Mutating a nanobody against a bacterial metallopeptidase family protein

The target is a bacterial metallopeptidase family protein: MNRTGFEKLVDQAIRELPREFRKKLSNVVVMVEASPSDELLDELEVPPGDTLFGLYEGTPLTERGFESPLYPDRIRIFQDPIEEECENEDEIKEEIKTTIVHEVAHFFGLDDDYLETLGY

The starting nanobody, numbered sequentially along its chain: QVQLVESGGGMVQPGGSLRLSCAASGFTISRLTLSWVRRAPGKGPEWVSTIRSKKGTANYADSVKGRFTISRDNAKNTLYLQMNSLKPEDTALYYCAARTPYSVNLHWGQGTQVTVSS

The predicted pose of the binder on its target:
């Protein structure tokens, strides 16, 4: 789909997340990109023939003391990999939700077992 | 405990076939991207094949295209590699690996040896 249509699905996916995840996104910029670059995948040691659906990027507080970060955290959502794994818009929206939940959970140390109880 | 255990290796003559298995325990493979990687004697790792989680899209190294087939059985929590038309250059220790599309961390098995010789 076009970028604008995909971004609308991202907005819908965020609104459908459990409240605790929506709260963690209040100061996070959610960005859509076409795909991860080969350079990014190599840097992250992602195997050939594989890809990423999303990536959480944040500045650890220890790097900035008690002052506010210079810029907000962001989640990069990769449109093409997600669409390649899905057959319709409902599946795309559900994959966006799962992607965001997992990226937030990994960054904030939430338990994978807890995510399974929520269906993610 | 998260484990990946490879099996099915052995000795085979050129032109022969083998089927490798990789059984997962302690986690479910249904949402994971799974890969086979091999190490020939005295060489570094070489990616062989990857299969994605949902649609099962498979990718292969040029050296094995048309001869090897990657597959998964989510009900048995197992990854497979069917190797046909084996050549001496396919001799290697074969590892399976697992990763989610949401994390860069790889989980590796211990490997199973494949030896192709007359």
């Amino acid at each position: 789909m076009n970028r604008t249509g995909f971004e609308k699905l991202v907005d819908q996916a965020i609104r459908e997340l459990p409240r605790e995840f929506r709260k963690k996104l209040s100061n996070v910029v959610v960005m859509v990109e076409a795909s991860p670059s080969d350079e990014l995948l190599d840097e992250l040691e992602v195997p050939p023939g594989d890809t990423l659906f999303g990536l959480y990027e944040g500045t650890p507080l220890t790097e900035r003391g008690f002052e506010s970060p210079l810029y907000p955290d962001r989640i990069r959502i990769f449109q093409d990999p997600i669409e390649e794994e899905c057959e319709n818009e409902d599946e795309i929206k559900e994959e966006i939700k799962t992607t965001i939940v997992h990226e937030v959970a990994h960054f904030f140390g939430l338990d994978d077992d807890y995510l399974e109880t929520l269906g993610y | 405990q998260v484990q990946l255990v490879e099996s099915g290796g052995g000795m085979v003559q050129p032109g022969g076939s083998l089927r490798l298995s990789c059984a997962a325990s302690g986690f479910t493979i249904s949402r994971l991207t799974l890969s086979w990687v091999r190490r020939a004697p005295g060489k570094g790792p070489e990616w062989v094949s990857t299969i994605r989680s949902k649609k099962g899209t498979a990718n292969y190294a040029d050296s094995v295209k048309g001869r090897f087939t990657i597959s998964r059985d989510n009900a048995k929590n197992t990854l497979y590699l069917q190797m046909n038309s084996l050549k001496p250059e396919d001799t290697a220790l074969y590892y399976c690996a697992a990763r989610t599309p949401y994390s860069v961390n790889l989980h590796w098995g211990q490997g199973t040896q494949v030896t192709v010789s007359s």

Nothing here is measured; all structures and effects on binding are computed predictions.

Q: The binder's Y102, in CDR3, rests against target F53, E95, T98, T99 and H102 and hydrogen-bonds to E95. Where does Y102S belong: predicted stronger binder, weaker binder, or no change?

A: No appreciable change, so the starting design remains the incumbent, the best so far. Serine touches only target T99 and H102, but its new hydrogen bond to H102 may offset the lost contacts.

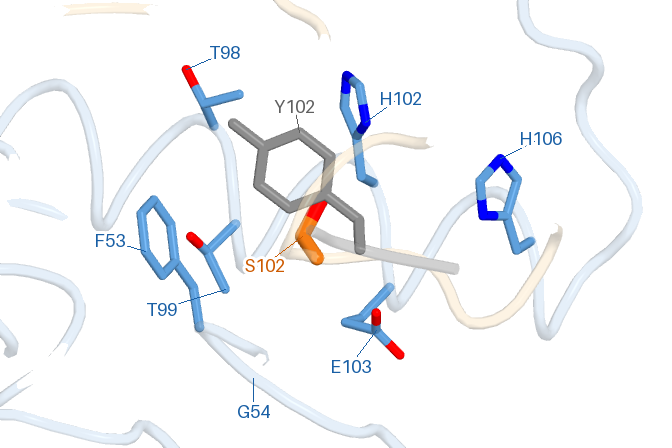
Y102S, with the old side chain gray, the new one orange, and target residues including F53, T99 and H102 blue. Each close-up shows one of several predicted models, with close polar atoms joined by dashes; the text counts only contacts that most of the models share.

Q: In CDR3, R99 touches target V46, forms a salt bridge with D50 and hydrogen-bonds to the T51 backbone. Binder P101 lies against target F53, their backbones hydrogen-bonded. Is R99K/P101M likely to harm binding?

A: No, it is predicted to help, and becomes the incumbent. Both positions keep their contacts, lysine also presses against target D50, and binder V104 now reaches target V46 and L52. CDR3 may settle more closely, though neither mutation can be credited alone.

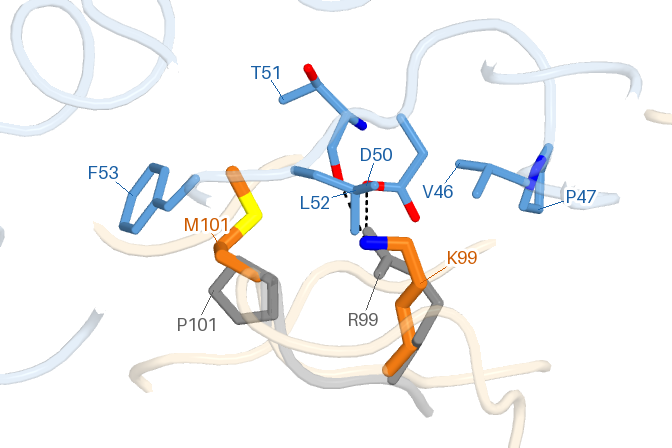
R99K/P101M beside target V46, D50, T51 and F53.

Q: S53 in CDR2 grazes target E85, while binder Y102 bonds to target E95 and lies against F53, T98, T99 and H102. Should we expect S53H/Y102N to leave binding intact or change it?

A: Change it, much for the worse: no reliable complex is predicted. Histidine may crowd target E85, or asparagine may suit the tyrosine's site poorly.

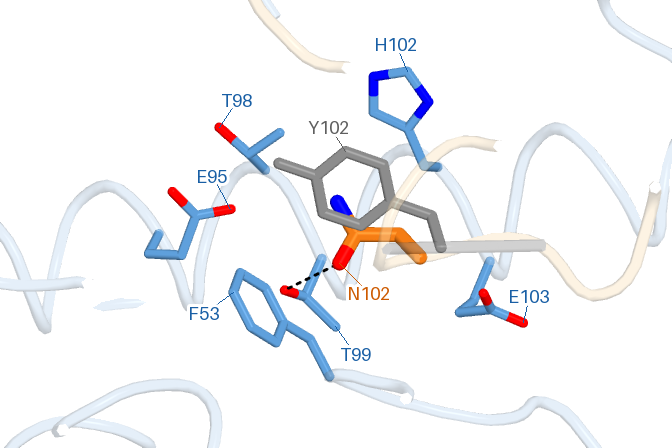
Y102N near target F53, E95, T99 and H102.

Q: Y102K alone replaces that same ring and its hydrogen bond to target E95. Does predicted binding go up, go down, or stay flat?

A: Down. Lysine forms a salt bridge with target E95 and keeps T98, T99 and H102, but loses F53. Since serine also loses F53 without evident cost, the trouble may be placing a charge against this helix.

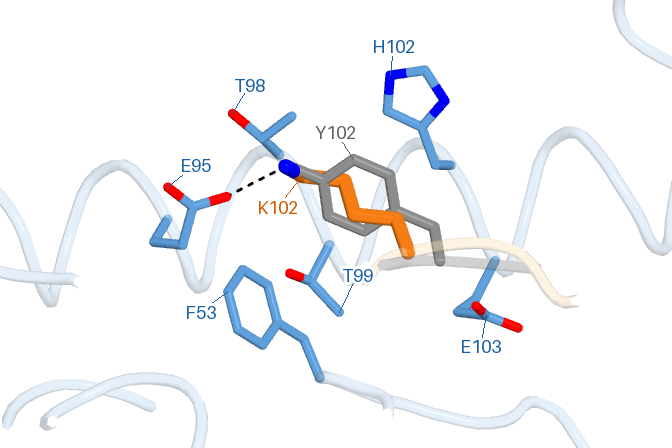
Y102K near target E95, T98, T99 and H102.

Q: N59 in CDR2 hydrogen-bonds to the backbone of target G49, and binder Y102 to target E95. Could N59L/Y102F weaken the interaction?

A: Yes, it is predicted to weaken it greatly. Leucine touches target G49 and phenylalanine keeps the ring's packing, but both hydrogen bonds vanish, and binder V104 loses target V46. The polar groups probably matter, although their shares cannot be separated.

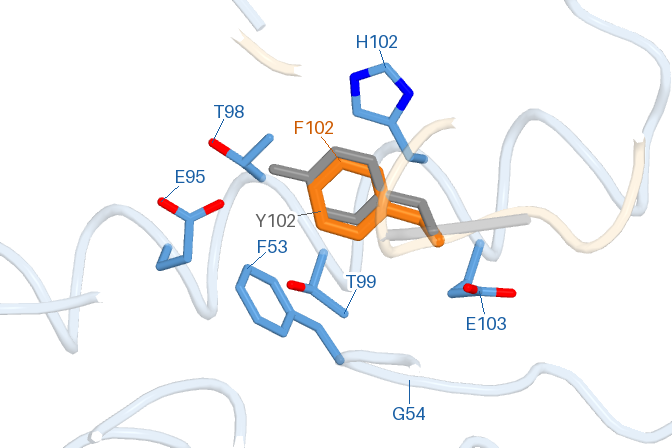
Y102F near target F53, E95, T98 and H102.

Q: Y102M/S103Y replaces the binder's tyrosine on the target's E95 to H102 helix and the next CDR3 residue, which brushes target L52. Which word fits its predicted binding, stronger or weaker?

A: Weaker, by far, with no dependable bound structure. Methionine lacks the hydroxyl that bonds to target E95, and tyrosine may be too bulky at binder position 103.

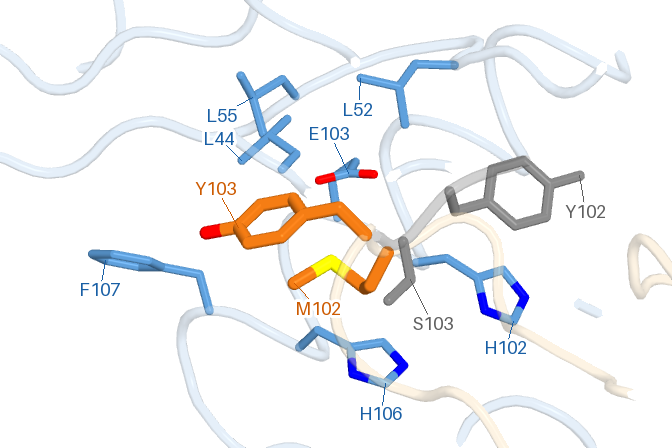
Y102M/S103Y near target L52, L55, H102 and H106.

Q: T33 in CDR1 touches target D50. K55 in CDR2 contacts target E84 and E85, bonds to the C86 backbone and pairs with the charge of E87. Is T33R/K55Y a predicted stronger binder, weaker binder, or no change?

A: A much weaker binder, whose placement is uncertain. Tyrosine removes a positive charge from an acidic patch, and arginine may not fit where the small threonine sits.

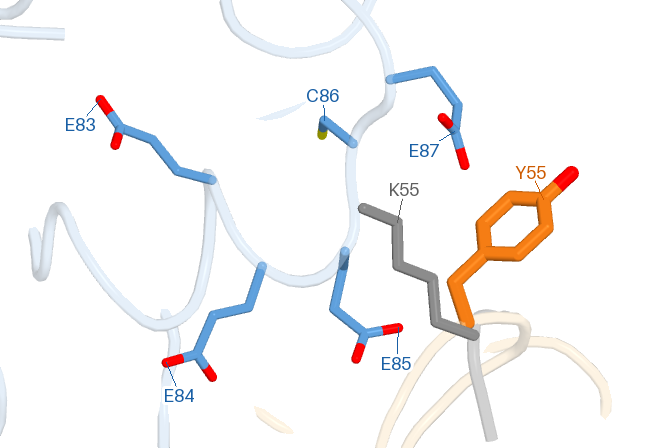
K55Y, overlaid on the earlier design's pose, near target E84, E85, C86 and E87.

Q: Binder S53 lightly touches target E85, and binder K99 meets target V46 and T51 while forming a salt bridge with D50. Is S53H/K99D likely to be harmful?

A: Yes, the predicted harm is large, and no convincing complex emerges. Aspartate would probably repel target D50. However, both designs containing S53H fare badly, so histidine may contribute.

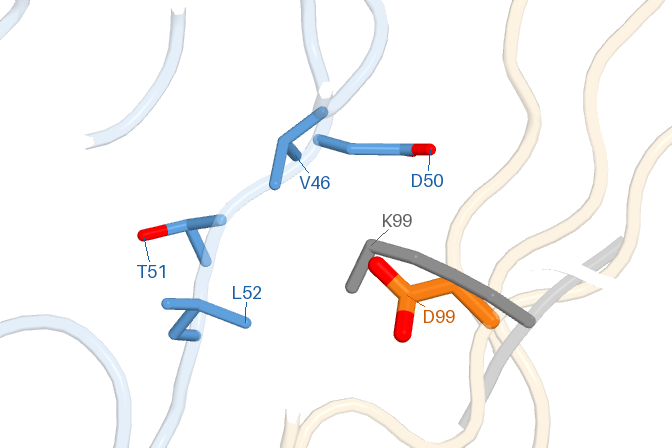
K99D beside target V46, D50, T51 and L52.

Q: K54 in CDR2 bonds through its backbone to target E85 and forms a salt bridge with E91. Binder M101 holds target F53 by packing and a backbone bond. Would K54R/M101G leave binding intact or change it?

A: Change it, with a steep predicted loss and no trustworthy pose. Arginine preserves the charge, whereas glycine removes a side chain and may loosen CDR3, making it the likelier cause.

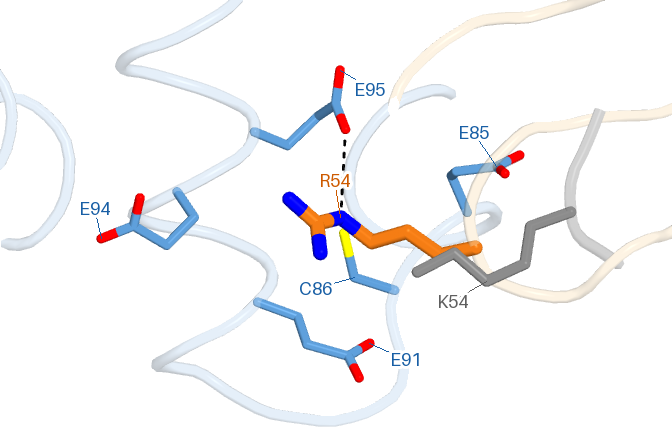
K54R near target E85, E91 and E95.

Q: V104 in CDR3 nestles among target L44, V46 and L52. Up, down, or flat: how does V104I affect predicted binding?

A: Down. Isoleucine keeps target L44 and L52 but loses V46. This hydrophobic patch seems sensitive to shape, so a larger nonpolar side chain need not fit better.

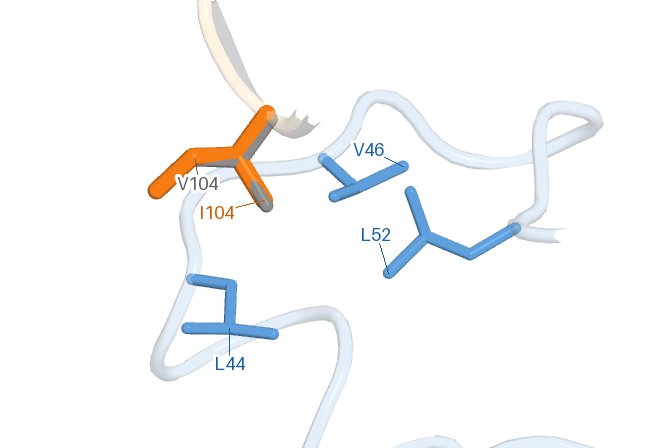
V104I among target L44, V46 and L52.

Q: Binder M101 leans on target F53 and bonds to its backbone. Could M101D weaken the interaction?

A: Yes, severe weakening is predicted, and the binder has no clear placement. Aspartate offers little to an aromatic ring, and its charge is probably unwelcome near target D50.

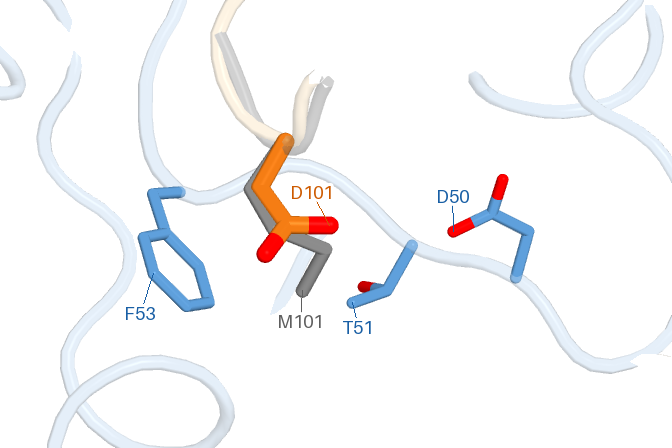
M101D beside target D50, T51 and F53.

Q: R52 in CDR2 touches target T51 and E85 and forms a salt bridge with E84, while binder M101 sits on target F53. Is R52S/M101L expected to bind more strongly or more weakly?

A: Far more weakly, with no credible complex to inspect. Leucine stays hydrophobic, so losing arginine's charge and reach is the more plausible cause, though leucine's branching could also interfere.

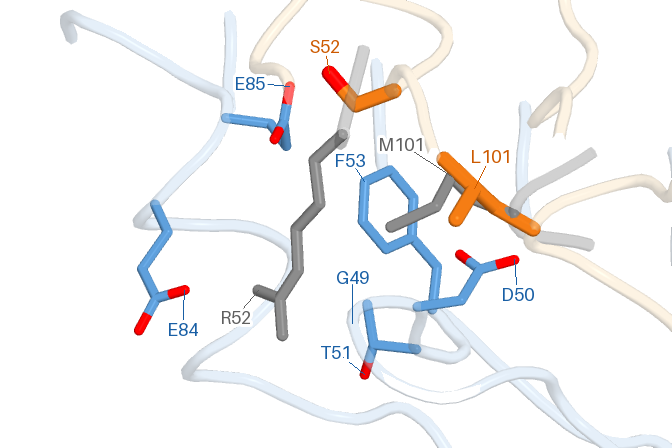
R52S/M101L near target T51, F53, E84 and E85.

Q: M101F puts a ring where the binder's methionine meets target F53. Which bin does the prediction choose: stronger binder, weaker binder, or no change?

A: Stronger binder, and the new incumbent. Phenylalanine retains the packing and backbone bond with target F53 and adds contacts with T51 and E85. Its broad ring probably fills the space between them better.

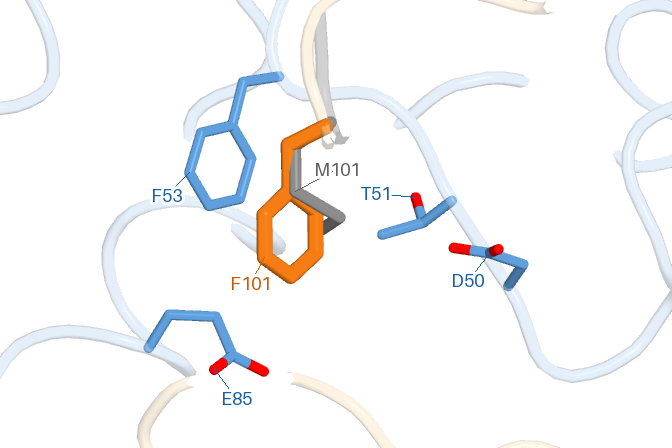
M101F among target T51, F53 and E85.

Q: Binder K54 now touches target E85, bonds to it through the backbone and forms a salt bridge with E95. Binder V104 contacts target L44, V46 and L52. Is K54R/V104P likely to harm binding?

A: No, a benefit is predicted, and it becomes the incumbent. Arginine bridges to both target E91 and E95 and bonds to the E85 backbone. Proline keeps only target L44, while framework W47 gains target P47. Wider charge pairing or a stiffer CDR3 could be responsible. The result also casts further suspicion on glycine in K54R/M101G.

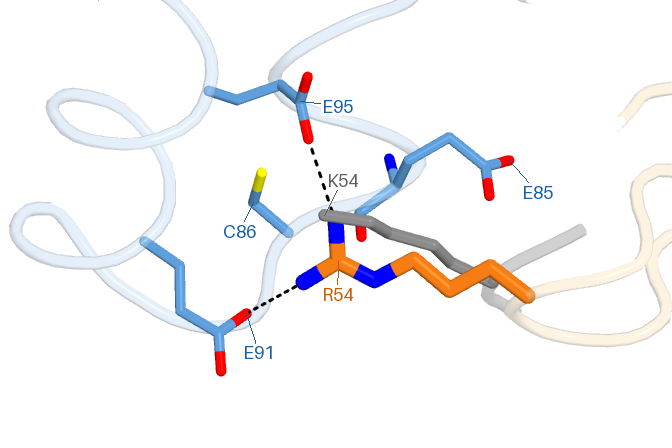
K54R beside target E85, C86, E91 and E95.

Q: G26 in CDR1 has no lasting target contact, and T50 in CDR2 rests on target G49 and D50. Should G26S/T50S leave binding intact or change it?

A: Change it, for the worse in the prediction. Binder S26 still makes no steady contact, S50 only skims the target's P47 to D50 loop, and binder K55 loses its packing against target E87, although binder S35 gains target P47. Threonine's methyl group may help seat that loop, but an indirect effect of G26S remains possible.

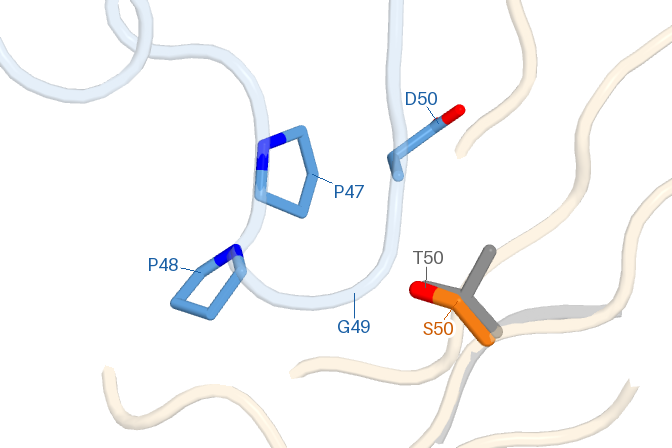
T50S beside target P47, P48, G49 and D50.

Q: Binder Y102 still lies between target F53 and the helix carrying E95, and binder S103 just reaches target L52. Does Y102L/S103Y send predicted binding up, send it down, or leave it flat?

A: Sharply down, without a well-defined complex. This echoes Y102M/S103Y: both remove the hydroxyl at binder position 102 and add bulk at 103, and either could be the cause.

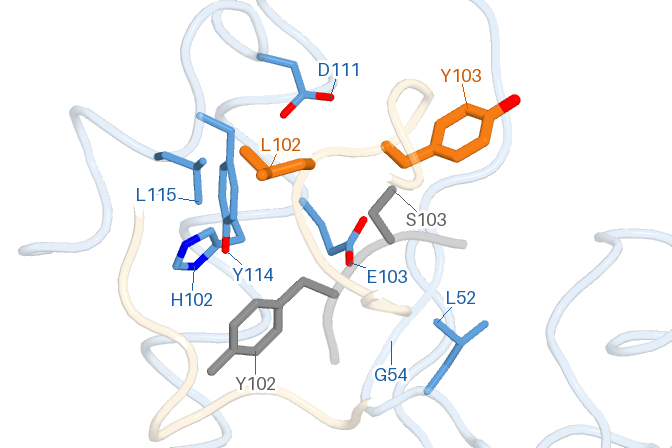
Y102L/S103Y, overlaid on the earlier design's pose, near target L52, H102 and E103.

Q: Binder T33 touches target D50 and, in the incumbent, hydrogen-bonds to it. Could T33G weaken the interaction?

A: Yes, the predicted loss is large, and the bound arrangement becomes uncertain. Glycine has no side chain to pack or bond with, suggesting that this small contact helps anchor the target loop. Added backbone flexibility may also hurt.

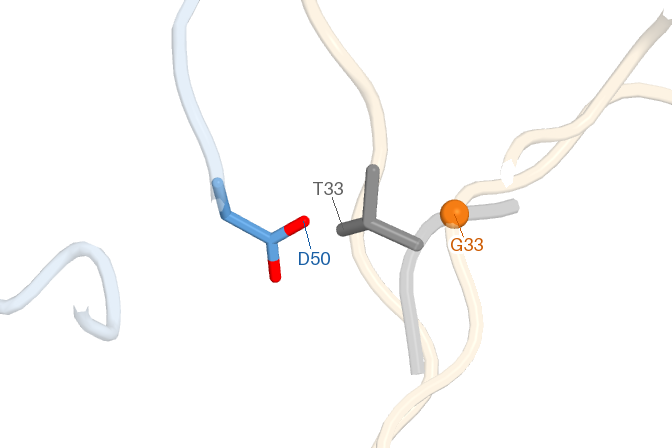
T33G beside target D50.

Q: Binder K55 bonds to the backbones of target E84 and C86, touches E85 and forms a salt bridge with E87. Binder Y102 bonds to target E95 and contacts F53, T98, T99 and H102. Pick a word for the predicted binding of K55H/Y102R: stronger or weaker?

A: Weaker, so the incumbent stands. Histidine keeps target E84 and E85 but loses C86 and E87. Arginine preserves the tyrosine's packing and pairs with target E95, while binder R54 loses its own bridge there. The arginines may compete, and the shorter, mostly neutral histidine probably suits the acidic patch less well.

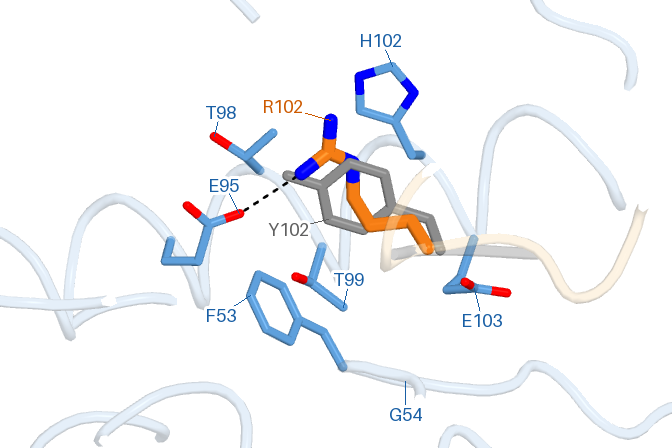
Y102R near target F53, E95, T99 and H102.

The best design overall carries K54R/R99K/M101F/V104P and is predicted to bind far better than the start, with a confidently modelled interface: QVQLVESGGGMVQPGGSLRLSCAASGFTISRLTLSWVRRAPGKGPEWVSTIRSRKGTANYADSVKGRFTISRDNAKNTLYLQMNSLKPEDTALYYCAAKTFYSPNLHWGQGTQVTVSS

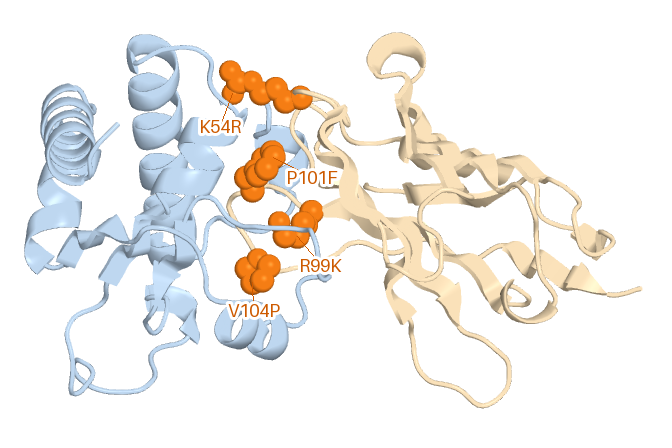
The final complex, with the target pale blue, the binder pale orange and the side chains that differ from the start as orange spheres.

The predictions favor a binder that meets this acidic target with well-placed positive charges. In CDR2, R52 pairs with target E84 and E85, R54 with target E91 and E95, and K55 with target E87. Target D50 is held by the binder's K99 and small, polar T33, while binder W47, T50 and N59 line the same loop.

In CDR3, the predictions favor phenylalanine at 101, against target T51, F53 and E85, and a neutral, hydroxyl-bearing residue at 102: tyrosine, though serine does about as well in the starting design. Position 104 appears to suit compact valine or proline against target L44.

Single mutations argue against aspartate at binder position 101, lysine at 102, isoleucine at 104 and glycine at 33. Paired mutations suggest, less firmly, avoiding bulk at 53 and 103, loss of the hydrogen bonds at 59 and 102, and removal of positive charge at 52, 55 or 99.